The target is a polymerase beta nucleotidyltransferase domain-containing protein from a Spirochaetota bacterium: MSVDFGVDMKKVREFLKGKTEKRRLLLDERYERACRDFESIAGRVADELNPVRIYQWGSLLDRRRFSEISDIDIAVEGLNGPEEYFRTVGIAMDISSLPVDVVEMEKIPSDIADRIRKKGRIVYERKDQ

The starting binder is a nanobody: EVQLQASGGGLVQAGGSLRLSCAASGRTSDIKVMAWFRQAPGKEREFVTAIRLFDGSTSYTDSVKGRFTISRDNAKNTVYLEMNSLKPEDTAVYYCATKGVFYREIPTGGEEYDYWGQGTQVTVSS

In silico complex, binder last:
């Protein structure tokens, strides 16, 4: 009867490969849900509140950067007062069970806003100049 | 970065039907609006219809309302144009186009769209 390191190590490698593939599938599913939820939130915010712009930014821009703890990051430009900010958060909470981070471009530090304009992606614009 | 393949054109008698497909590949997460335009010989390219991918809302030029239907298949990054009750004046090369930014009103000018497919010829005979 032989119990050797080759058999044990082969089982360990197969187990870890299986766990890695399962984690990847769950993360892919979470990423796709986050993308769908982002689009729904942006569409409803645009239709209901007509802001100047909505940006996608953060790890949602690139599946490879998205993790189990990643938020849906949404930046909005041109909301009218705190009531519209709270309404945006309410829309996000109605649509998604994932963490959503809503920022107002006018209220964050200017260097952070500039990074969002440079590295983020505009998904919605208001047409009135 | 976004490639579009339009297909499904052909020759059909007046009153007939055709279904066009526009399949998107590449950076398809950037697509927010997909549209169909057409260009008849000697005429300028004109808007036919579009769909906003977030909520499926649509817009149609008047001459095709009630006869044409745009639809989408989210799983395939594909939109379809079902053309019924075809008329000789529908004869044109049909182009699909995409836009990575959406507006509340779907834009109808071709200059608003970022990526364009090769056309597919639709010919409607009397």
């Amino acid at each position: 009867m032989s119990v050797d390191f080759g058999v044990d190590m082969k089982k360990v490698r197969e187990f870890l490969k299986g766990k890695t593939e399962k984690r990847r599938l769950l993360l892919d599913e979470r990423y796709e849900r986050a993308c769908r939820d982002f689009e729904s939130i942006a569409g409803r915010v645009a239709d209901e509140l007509n802001p100047v712009r909505i940006y996608q930014w953060g790890s949602l821009l690139d599946r490879r950067r998205f993790s189990e703890i990643s938020d849906i990051d949404i930046a909005v430009e041109g909301l009218n007062g705190p009531e519209e900010y709270f309404r945006t958060v309410g829309i996000a909470m109605d649509i998604s069970s994932l963490p959503v981070d809503v920022v107002e471009m006018e209220k964050i530090p200017s260097d952070i806003a500039d990074r969002i304009r440079k590295k983020g992606r505009i998904v919605y614009e208001r047409k009135d100049q | 970065e976004v490639q579009l393949q339009a297909s499904g054109g052909g020759l059909v008698q007046a009153g007939g039907s055709l279904r066009l497909s526009c399949a998107a590949s590449g950076r398809t997460s950037d697509i927010k609006v997909m549209a169909w335009f057409r260009q008849a010989p000697g005429k300028e390219r004109e808007f036919v219809t579009a769909i906003r991918l977030f909520d499926g809302s649509t817009s149609y030029t008047d001459s095709v309302k009630g006869r044409f239907t745009i639809s989408r298949d989210n799983a395939k990054n594909t939109v379809y144009l079902e053309m019924n009750s075809l008329k000789p004046e529908d004869t044109a090369v049909y182009y699909c186009a995409t836009k990575g930014v959406f507006y509340r009103e779907i834009p109808t000018g071709g200059e608003e769209y970022d990526y364009w497919g090769q056309g597919t010829q639709v010919t409607v005979s009397s």

The site pairs a target helix, from Glu39 to Asp47, with a strand from Arg121 to Glu125, flanked by loop residues Asn50 and Lys127. The binder's CDR3 spans helix and strand, CDR2 faces the helix, and CDR1 lies near target Arg121. Numbering is sequential along each chain rather than by an antibody scheme, and all mutations are in the binder. Every structure and binding effect here is predicted by computation, not measured in a laboratory.

## Variant 1

Mutating phenylalanine 54 to histidine and tyrosine 103 to glycine is predicted to leave binding about the same. In CDR2, His54 still rests on target Gly43 but trades packing on Glu39 for a hydrogen bond to Asp47. In CDR3, Gly103 gives up the tyrosine's packing on target Glu125 and Lys127. The changes may offset each other, and the starting design stays.

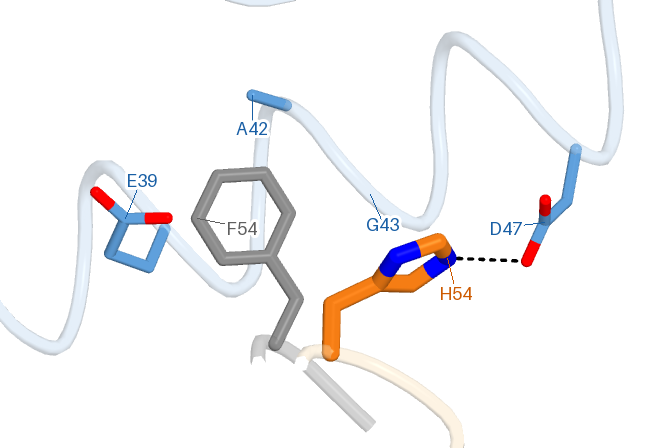
Phenylalanine 54 to histidine near target Glu39, Gly43 and Asp47, with the old side chain gray, the new one orange and target residues blue. The close-ups each come from a single predicted structure, whose polar contacts are dashed; the text counts only contacts that most of the models share.

## Variant 2

With arginine 27 to asparagine and arginine 104 to proline, predicted association is strongly disfavored. No reliable pose emerges. Binder Arg104 normally lies against target Ala46, Asn50 and Tyr124 and hydrogen-bonds to the Asp47 backbone. Proline cannot donate that bond, a loss that probably outweighs any relief from moving Arg27's charge away from target Arg121.

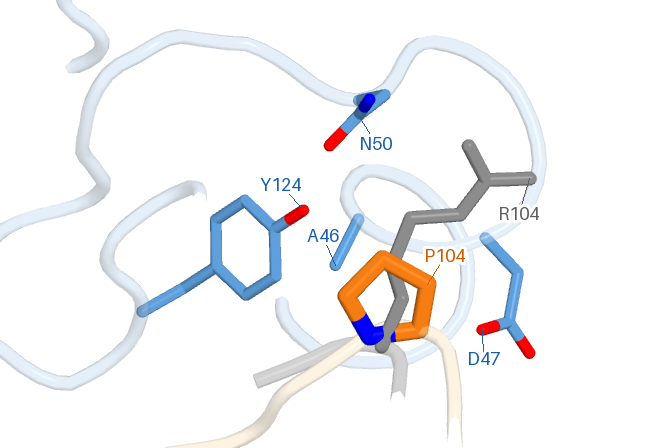
Arginine 104 to proline near target Ala46, Asp47, Asn50 and Tyr124.

## Variant 3

There is reason to expect much weaker binding from aspartate 55 to glutamate and tyrosine 103 to glutamate. The complex cannot be placed confidently. Binder Asp55 already sits near target Asp47, and a longer acid could sharpen the repulsion, but the simultaneous loss of Tyr103 leaves the cause open.

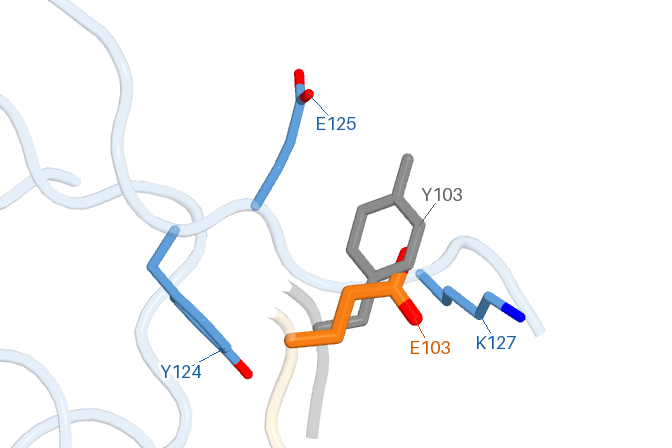
Tyrosine 103 to glutamate near target Tyr124, Glu125 and Lys127.

## Variant 4

Phenylalanine 102 to serine with proline 107 to glutamine is likely very detrimental to binding, and yields no dependable pose. Binder Phe102 bridges Ala42, Gly43 and Ala46 on the target helix and Val123 and Tyr124 on the strand. Serine is too small and polar to cover that surface. Binder Pro107 only grazes target Lys127, though it may shape the loop.

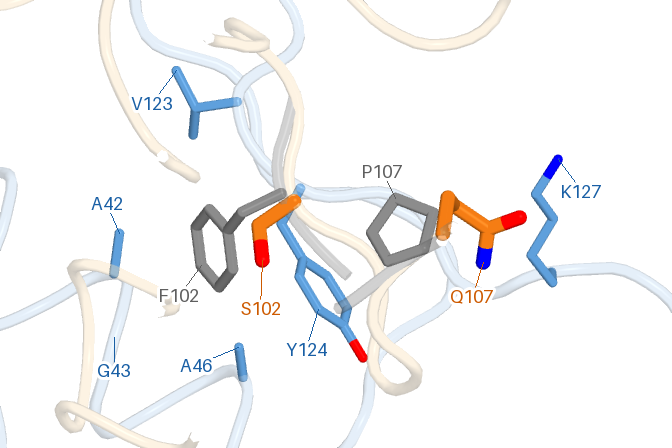
Phenylalanine 102 to serine and proline 107 to glutamine near target Gly43, Val123, Tyr124 and Lys127.

## Variant 5

Mutating valine 33 to proline and valine 101 to isoleucine renders the binder more potent in the prediction. Ile101 covers the same target stretch as valine, Ile122 through Glu125, with slightly more nonpolar bulk. Position 33 has no lasting target contact either way, but proline may stiffen CDR1, where Ser29 gains a hydrogen bond to target Arg121. Either mutation could be responsible, and both carry forward in the best design so far.

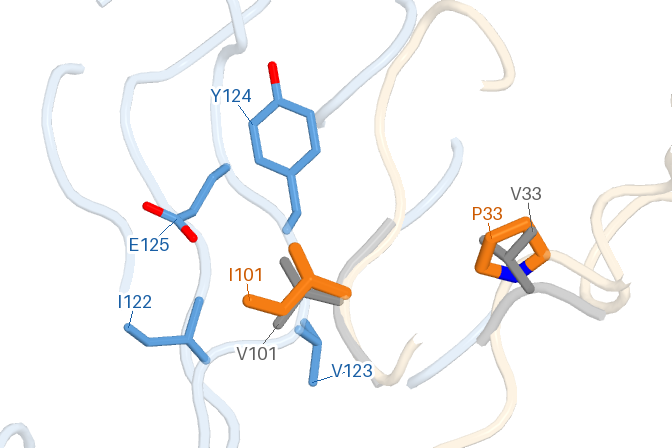
Valine 101 to isoleucine and valine 33 to proline, with target Ile122 through Glu125.

## Variant 6

For phenylalanine 54 to lysine with isoleucine 101 to tyrosine, modelled association falls far behind the best design so far. The pose is unresolved. Tyrosine may be too large against the target strand, while lysine removes the ring that lies on target Glu39 and Gly43.

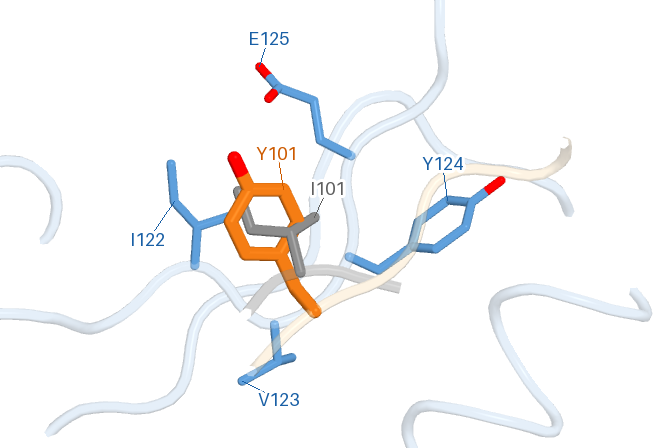
Isoleucine 101 to tyrosine beside target Ile122 through Glu125.

## Variant 7

Arginine 104 to isoleucine with glutamate 112 to valine is expected to weaken binding greatly, and no convincing pose forms. Nonpolar side chains can replace neither Arg104's hydrogen bonds to the target backbone at Ala46 and Asp47 nor Glu112's salt bridge to target Lys127.

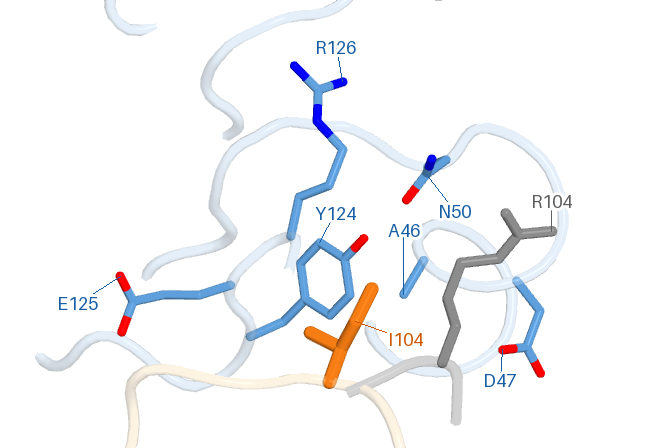
Arginine 104 to isoleucine, laid onto the earlier design's pose, near target Ala46, Asp47, Asn50 and Tyr124.

## Variant 8

Serine 29 to aspartate with glycine 100 to methionine is likely highly detrimental to binding. Despite its complementary charge, Asp29 loses serine's hydrogen bond to target Arg121 and only brushes Glu39. Met100 adds no real packing, and neighboring Ile101 loses its contact with target Val123, suggesting that the added bulk disturbs CDR3.

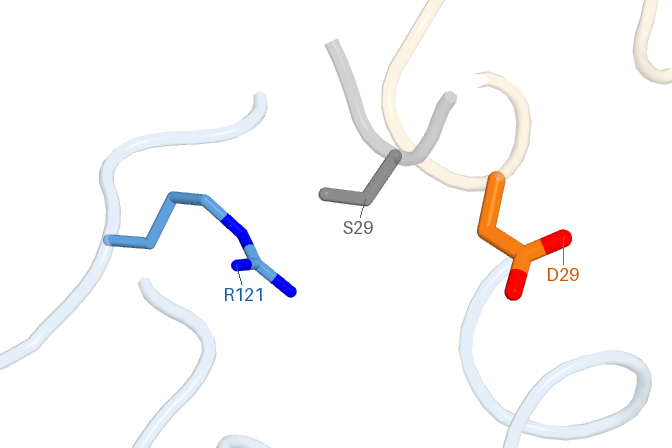
Serine 29 to aspartate beside target Arg121.

## Variant 9

Mutating arginine 27 to glycine and tyrosine 103 to proline renders the binder far less potent by prediction, with no trustworthy pose. Glycine at 103 was tolerated in variant 1, so losing the ring seems an insufficient explanation. Proline may distort the backbone beside binder Phe102, or Gly27 may loosen CDR1.

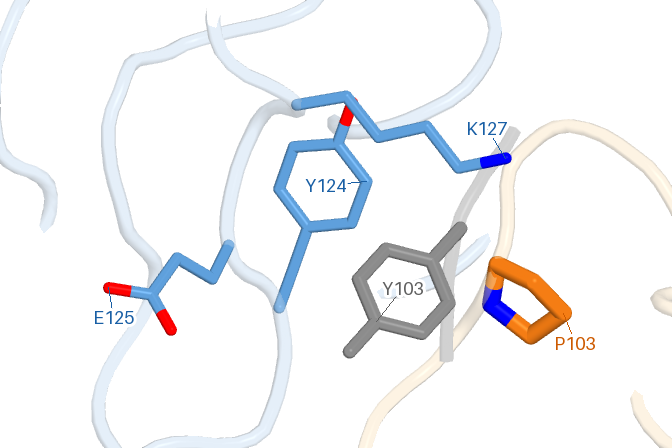
Tyrosine 103 to proline near target Tyr124, Glu125 and Lys127.

## Variant 10

With glycine 100 to isoleucine and glutamate 112 to tyrosine, computed association is heavily disfavored and the pose is uncertain. Gly100 hardly meets the target, so a branched side chain may instead strain the binder's own loop. Tyr112 also lacks the charge that pairs with target Lys127.

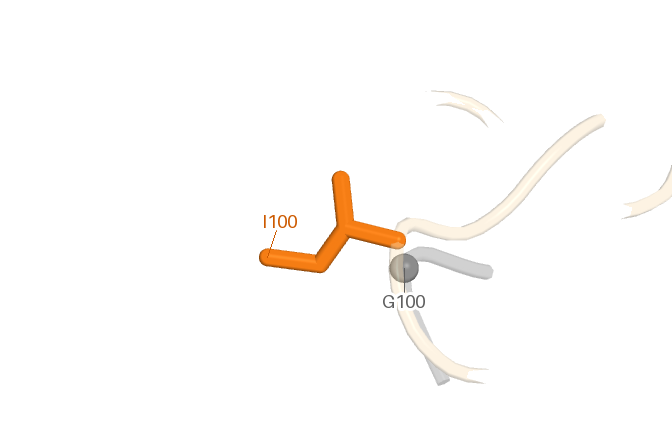
Glycine 100 to isoleucine, with no target residue close enough to be drawn.

## Variant 11

Much weaker binding is expected from isoleucine 101 to glutamine and arginine 104 to asparagine. No clear pose results. Glutamine offers a polar amide where isoleucine packs against target Ile122 and Val123, and asparagine is probably too short to reach the helix backbone as arginine does.

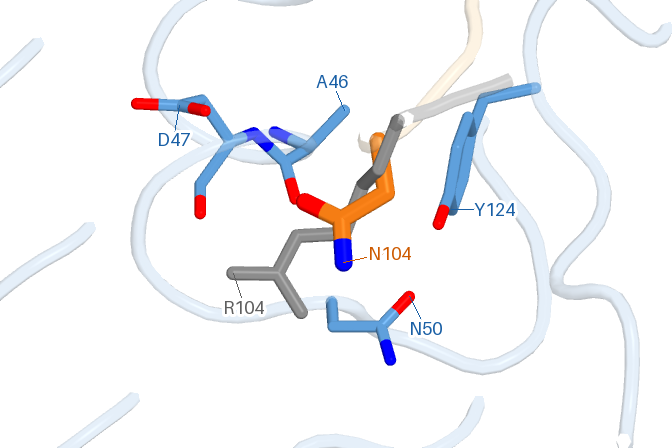
Arginine 104 to asparagine near target Ala46, Asp47, Asn50 and Tyr124.

## Variant 12

Phenylalanine 102 to proline with arginine 104 to tyrosine is likely very damaging to binding, and the binder finds no confident placement. Phe102 pairs its backbone with target Val123 and Glu125. Proline removes both the ring and the backbone NH, while tyrosine replaces the arginine that grips the helix end.

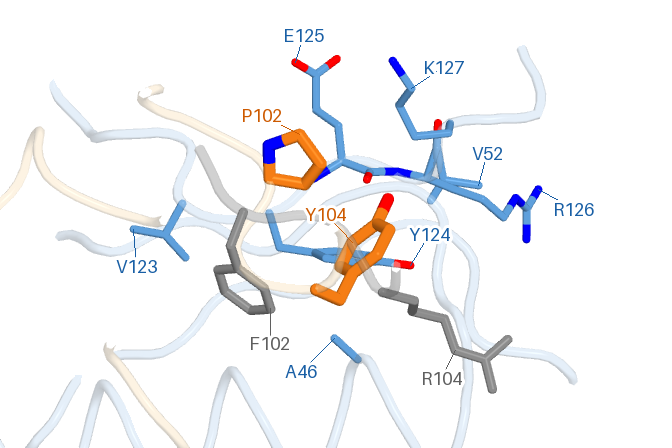
Arginine 104 to tyrosine and phenylalanine 102 to proline, laid onto the earlier design's pose, near target Ala46, Val123, Tyr124 and Glu125.

## Variant 13

Mutating tyrosine 103 to valine and arginine 104 to tyrosine leaves the binder far less potent in the model. The pose shifts. Tyr104 packs on target Gly43, Ala46 and Tyr124 and hydrogen-bonds to Asp47 and the Val123 backbone, while Val103 scarcely makes contact. Elsewhere, binder Arg52 loses its salt bridge to target Asp47, and Ser29 its bond to Arg121. The new contacts apparently do not repay those losses.

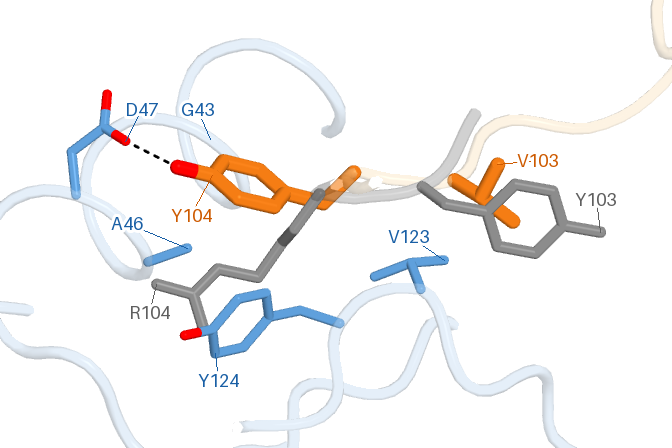
Arginine 104 to tyrosine and tyrosine 103 to valine, with the old binder laid onto the new pose, near target Gly43, Asp47 and Tyr124.

## Variant 14

For aspartate 30 to histidine with tyrosine 103 to glutamate, predicted association is favored over the best design so far. His30 packs on target Arg121, which Asp30 by now only grazes. Glu103 exchanges ring packing for a salt bridge to target Lys127. Binder Phe102 gains target Glu39 and loses Ala46, and some packing by Phe54 and Ile101 also goes.

Glu103 also appears in variant 3, so its partner there, Glu55, or the earlier background may explain that result. His30 and Glu103 both carry forward in the new best design so far.

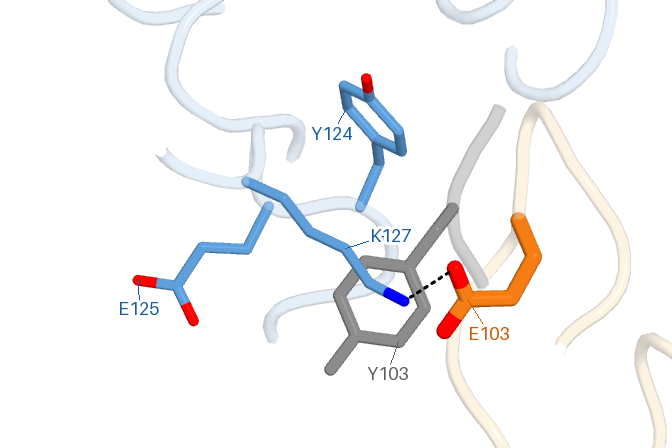
Tyrosine 103 to glutamate near target Tyr124, Glu125 and Lys127.

## Variant 15

There is reason to expect far weaker binding from lysine 32 to threonine and glutamate 112 to aspartate. Both shorter side chains lose touch with the target, ending the salt bridges from Lys32 to target Glu39 and from Glu112 to target Lys127. The pose moves, and binder Phe102 loses its packing on target Glu39, Ala42 and Val123. Reach seems to matter as well as charge.

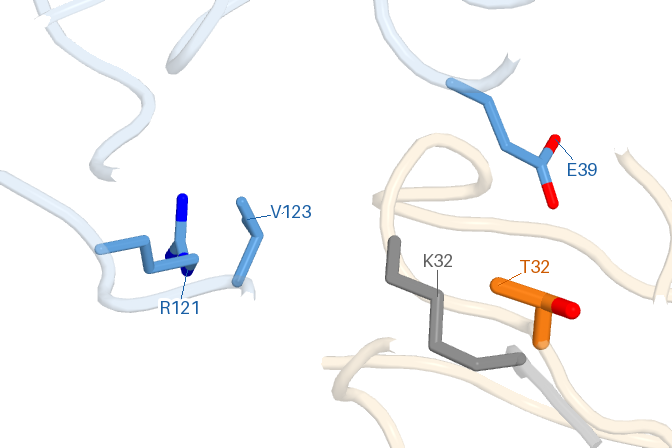
Lysine 32 to threonine near target Glu39, Arg121 and Val123.

## Variant 16

Phenylalanine 102 to valine with glutamate 103 to tyrosine is likely strongly detrimental to binding, with no settled pose. The reversion removes a salt bridge to target Lys127, but earlier designs dock with Tyr103. Suspicion therefore falls on Val102, probably too short to span the target's helix and strand.

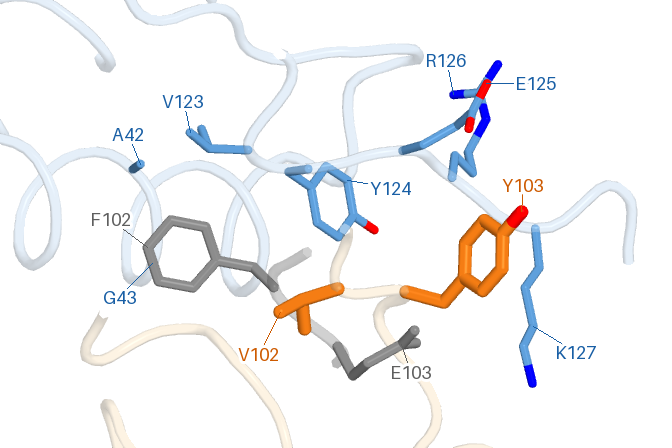
Phenylalanine 102 to valine and glutamate 103 to tyrosine near target Gly43, Val123, Tyr124 and Lys127.

## Variant 17

Mutating glycine 100 to lysine and phenylalanine 102 to tryptophan is predicted to render the binder much less potent. Trp102 keeps phenylalanine's contacts and adds a hydrogen bond to target Glu39. Lys100, however, loses the backbone bond that glycine now makes to target Arg121 and brings a like charge near it, while binder Ile101 slips off target Ile122. Lysine is the likelier cause, though tryptophan is untested alone.

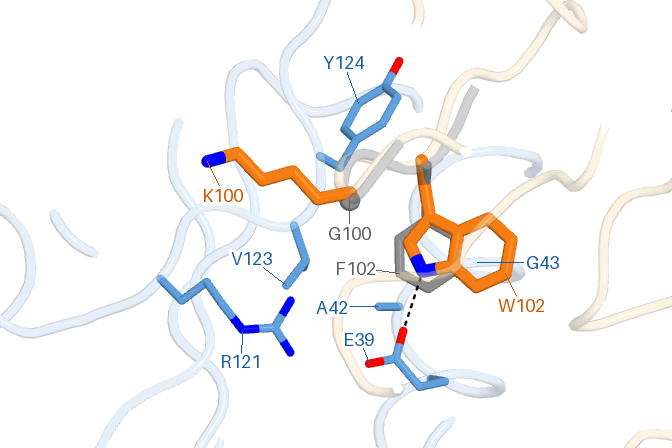
Phenylalanine 102 to tryptophan and glycine 100 to lysine near target Glu39, Arg121 and Val123.

## Variant 18

With serine 29 to phenylalanine and isoleucine 101 to leucine, modelled association is sharply disfavored. Leu101 packs on target Ile122 and Val123 as isoleucine does, so its contacts do not explain the drop. Phe29 loses serine's backbone bond to target Arg121 and only skims the nearby surface, while binder Arg27 comes close to that like-charged residue.

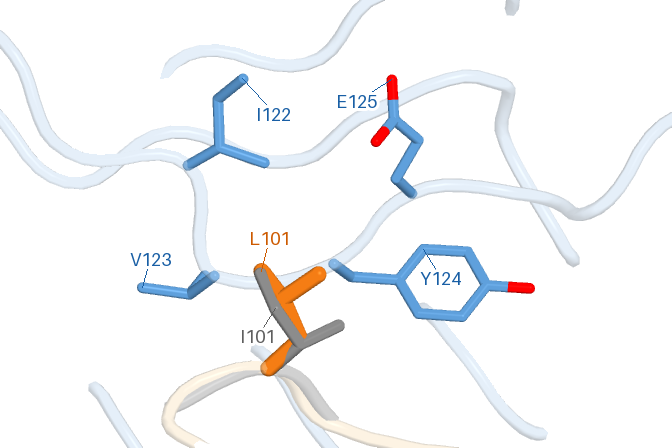
Isoleucine 101 to leucine beside target Ile122 through Glu125.

## What the target wants

The best design overall is variant 14, carrying His30, Pro33, Ile101 and Glu103: EVQLQASGGGLVQAGGSLRLSCAASGRTSHIKPMAWFRQAPGKEREFVTAIRLFDGSTSYTDSVKGRFTISRDNAKNTVYLEMNSLKPEDTAVYYCATKGIFEREIPTGGEEYDYWGQGTQVTVSS

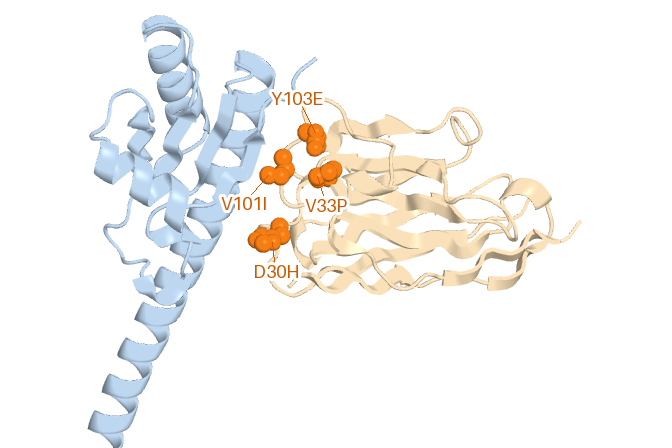
The final complex, with the target pale blue, the binder pale orange and side chains that differ from the start as orange spheres.

Its predicted binding is far better than the starting design's, with moderate confidence in the interface. Because mutations come in pairs, preferences at single positions remain inferences.

The predictions favor a CDR3 with glycine at 100, a compact branched hydrophobe such as Ile101 on the target strand, and Phe102 between strand and helix, its backbone paired with target Val123. Arg104 supplies the reach and hydrogen bond donors for the target backbone at Ala46 and Asp47.

Around this core, they favor complementary charges: binder Lys32 for target Glu39, Arg52 for Asp47, and Glu103 and Glu112 for Lys127. Binder Ser29 and His30 suit target Arg121, and a ring at binder position 54 lies over target Gly43.

The predictions argue against bulk at binder positions 29 and 100, large or polar residues at 101, small ones at 102, proline at 102 through 104, replacing Arg104, and shortening the side chains that form salt bridges.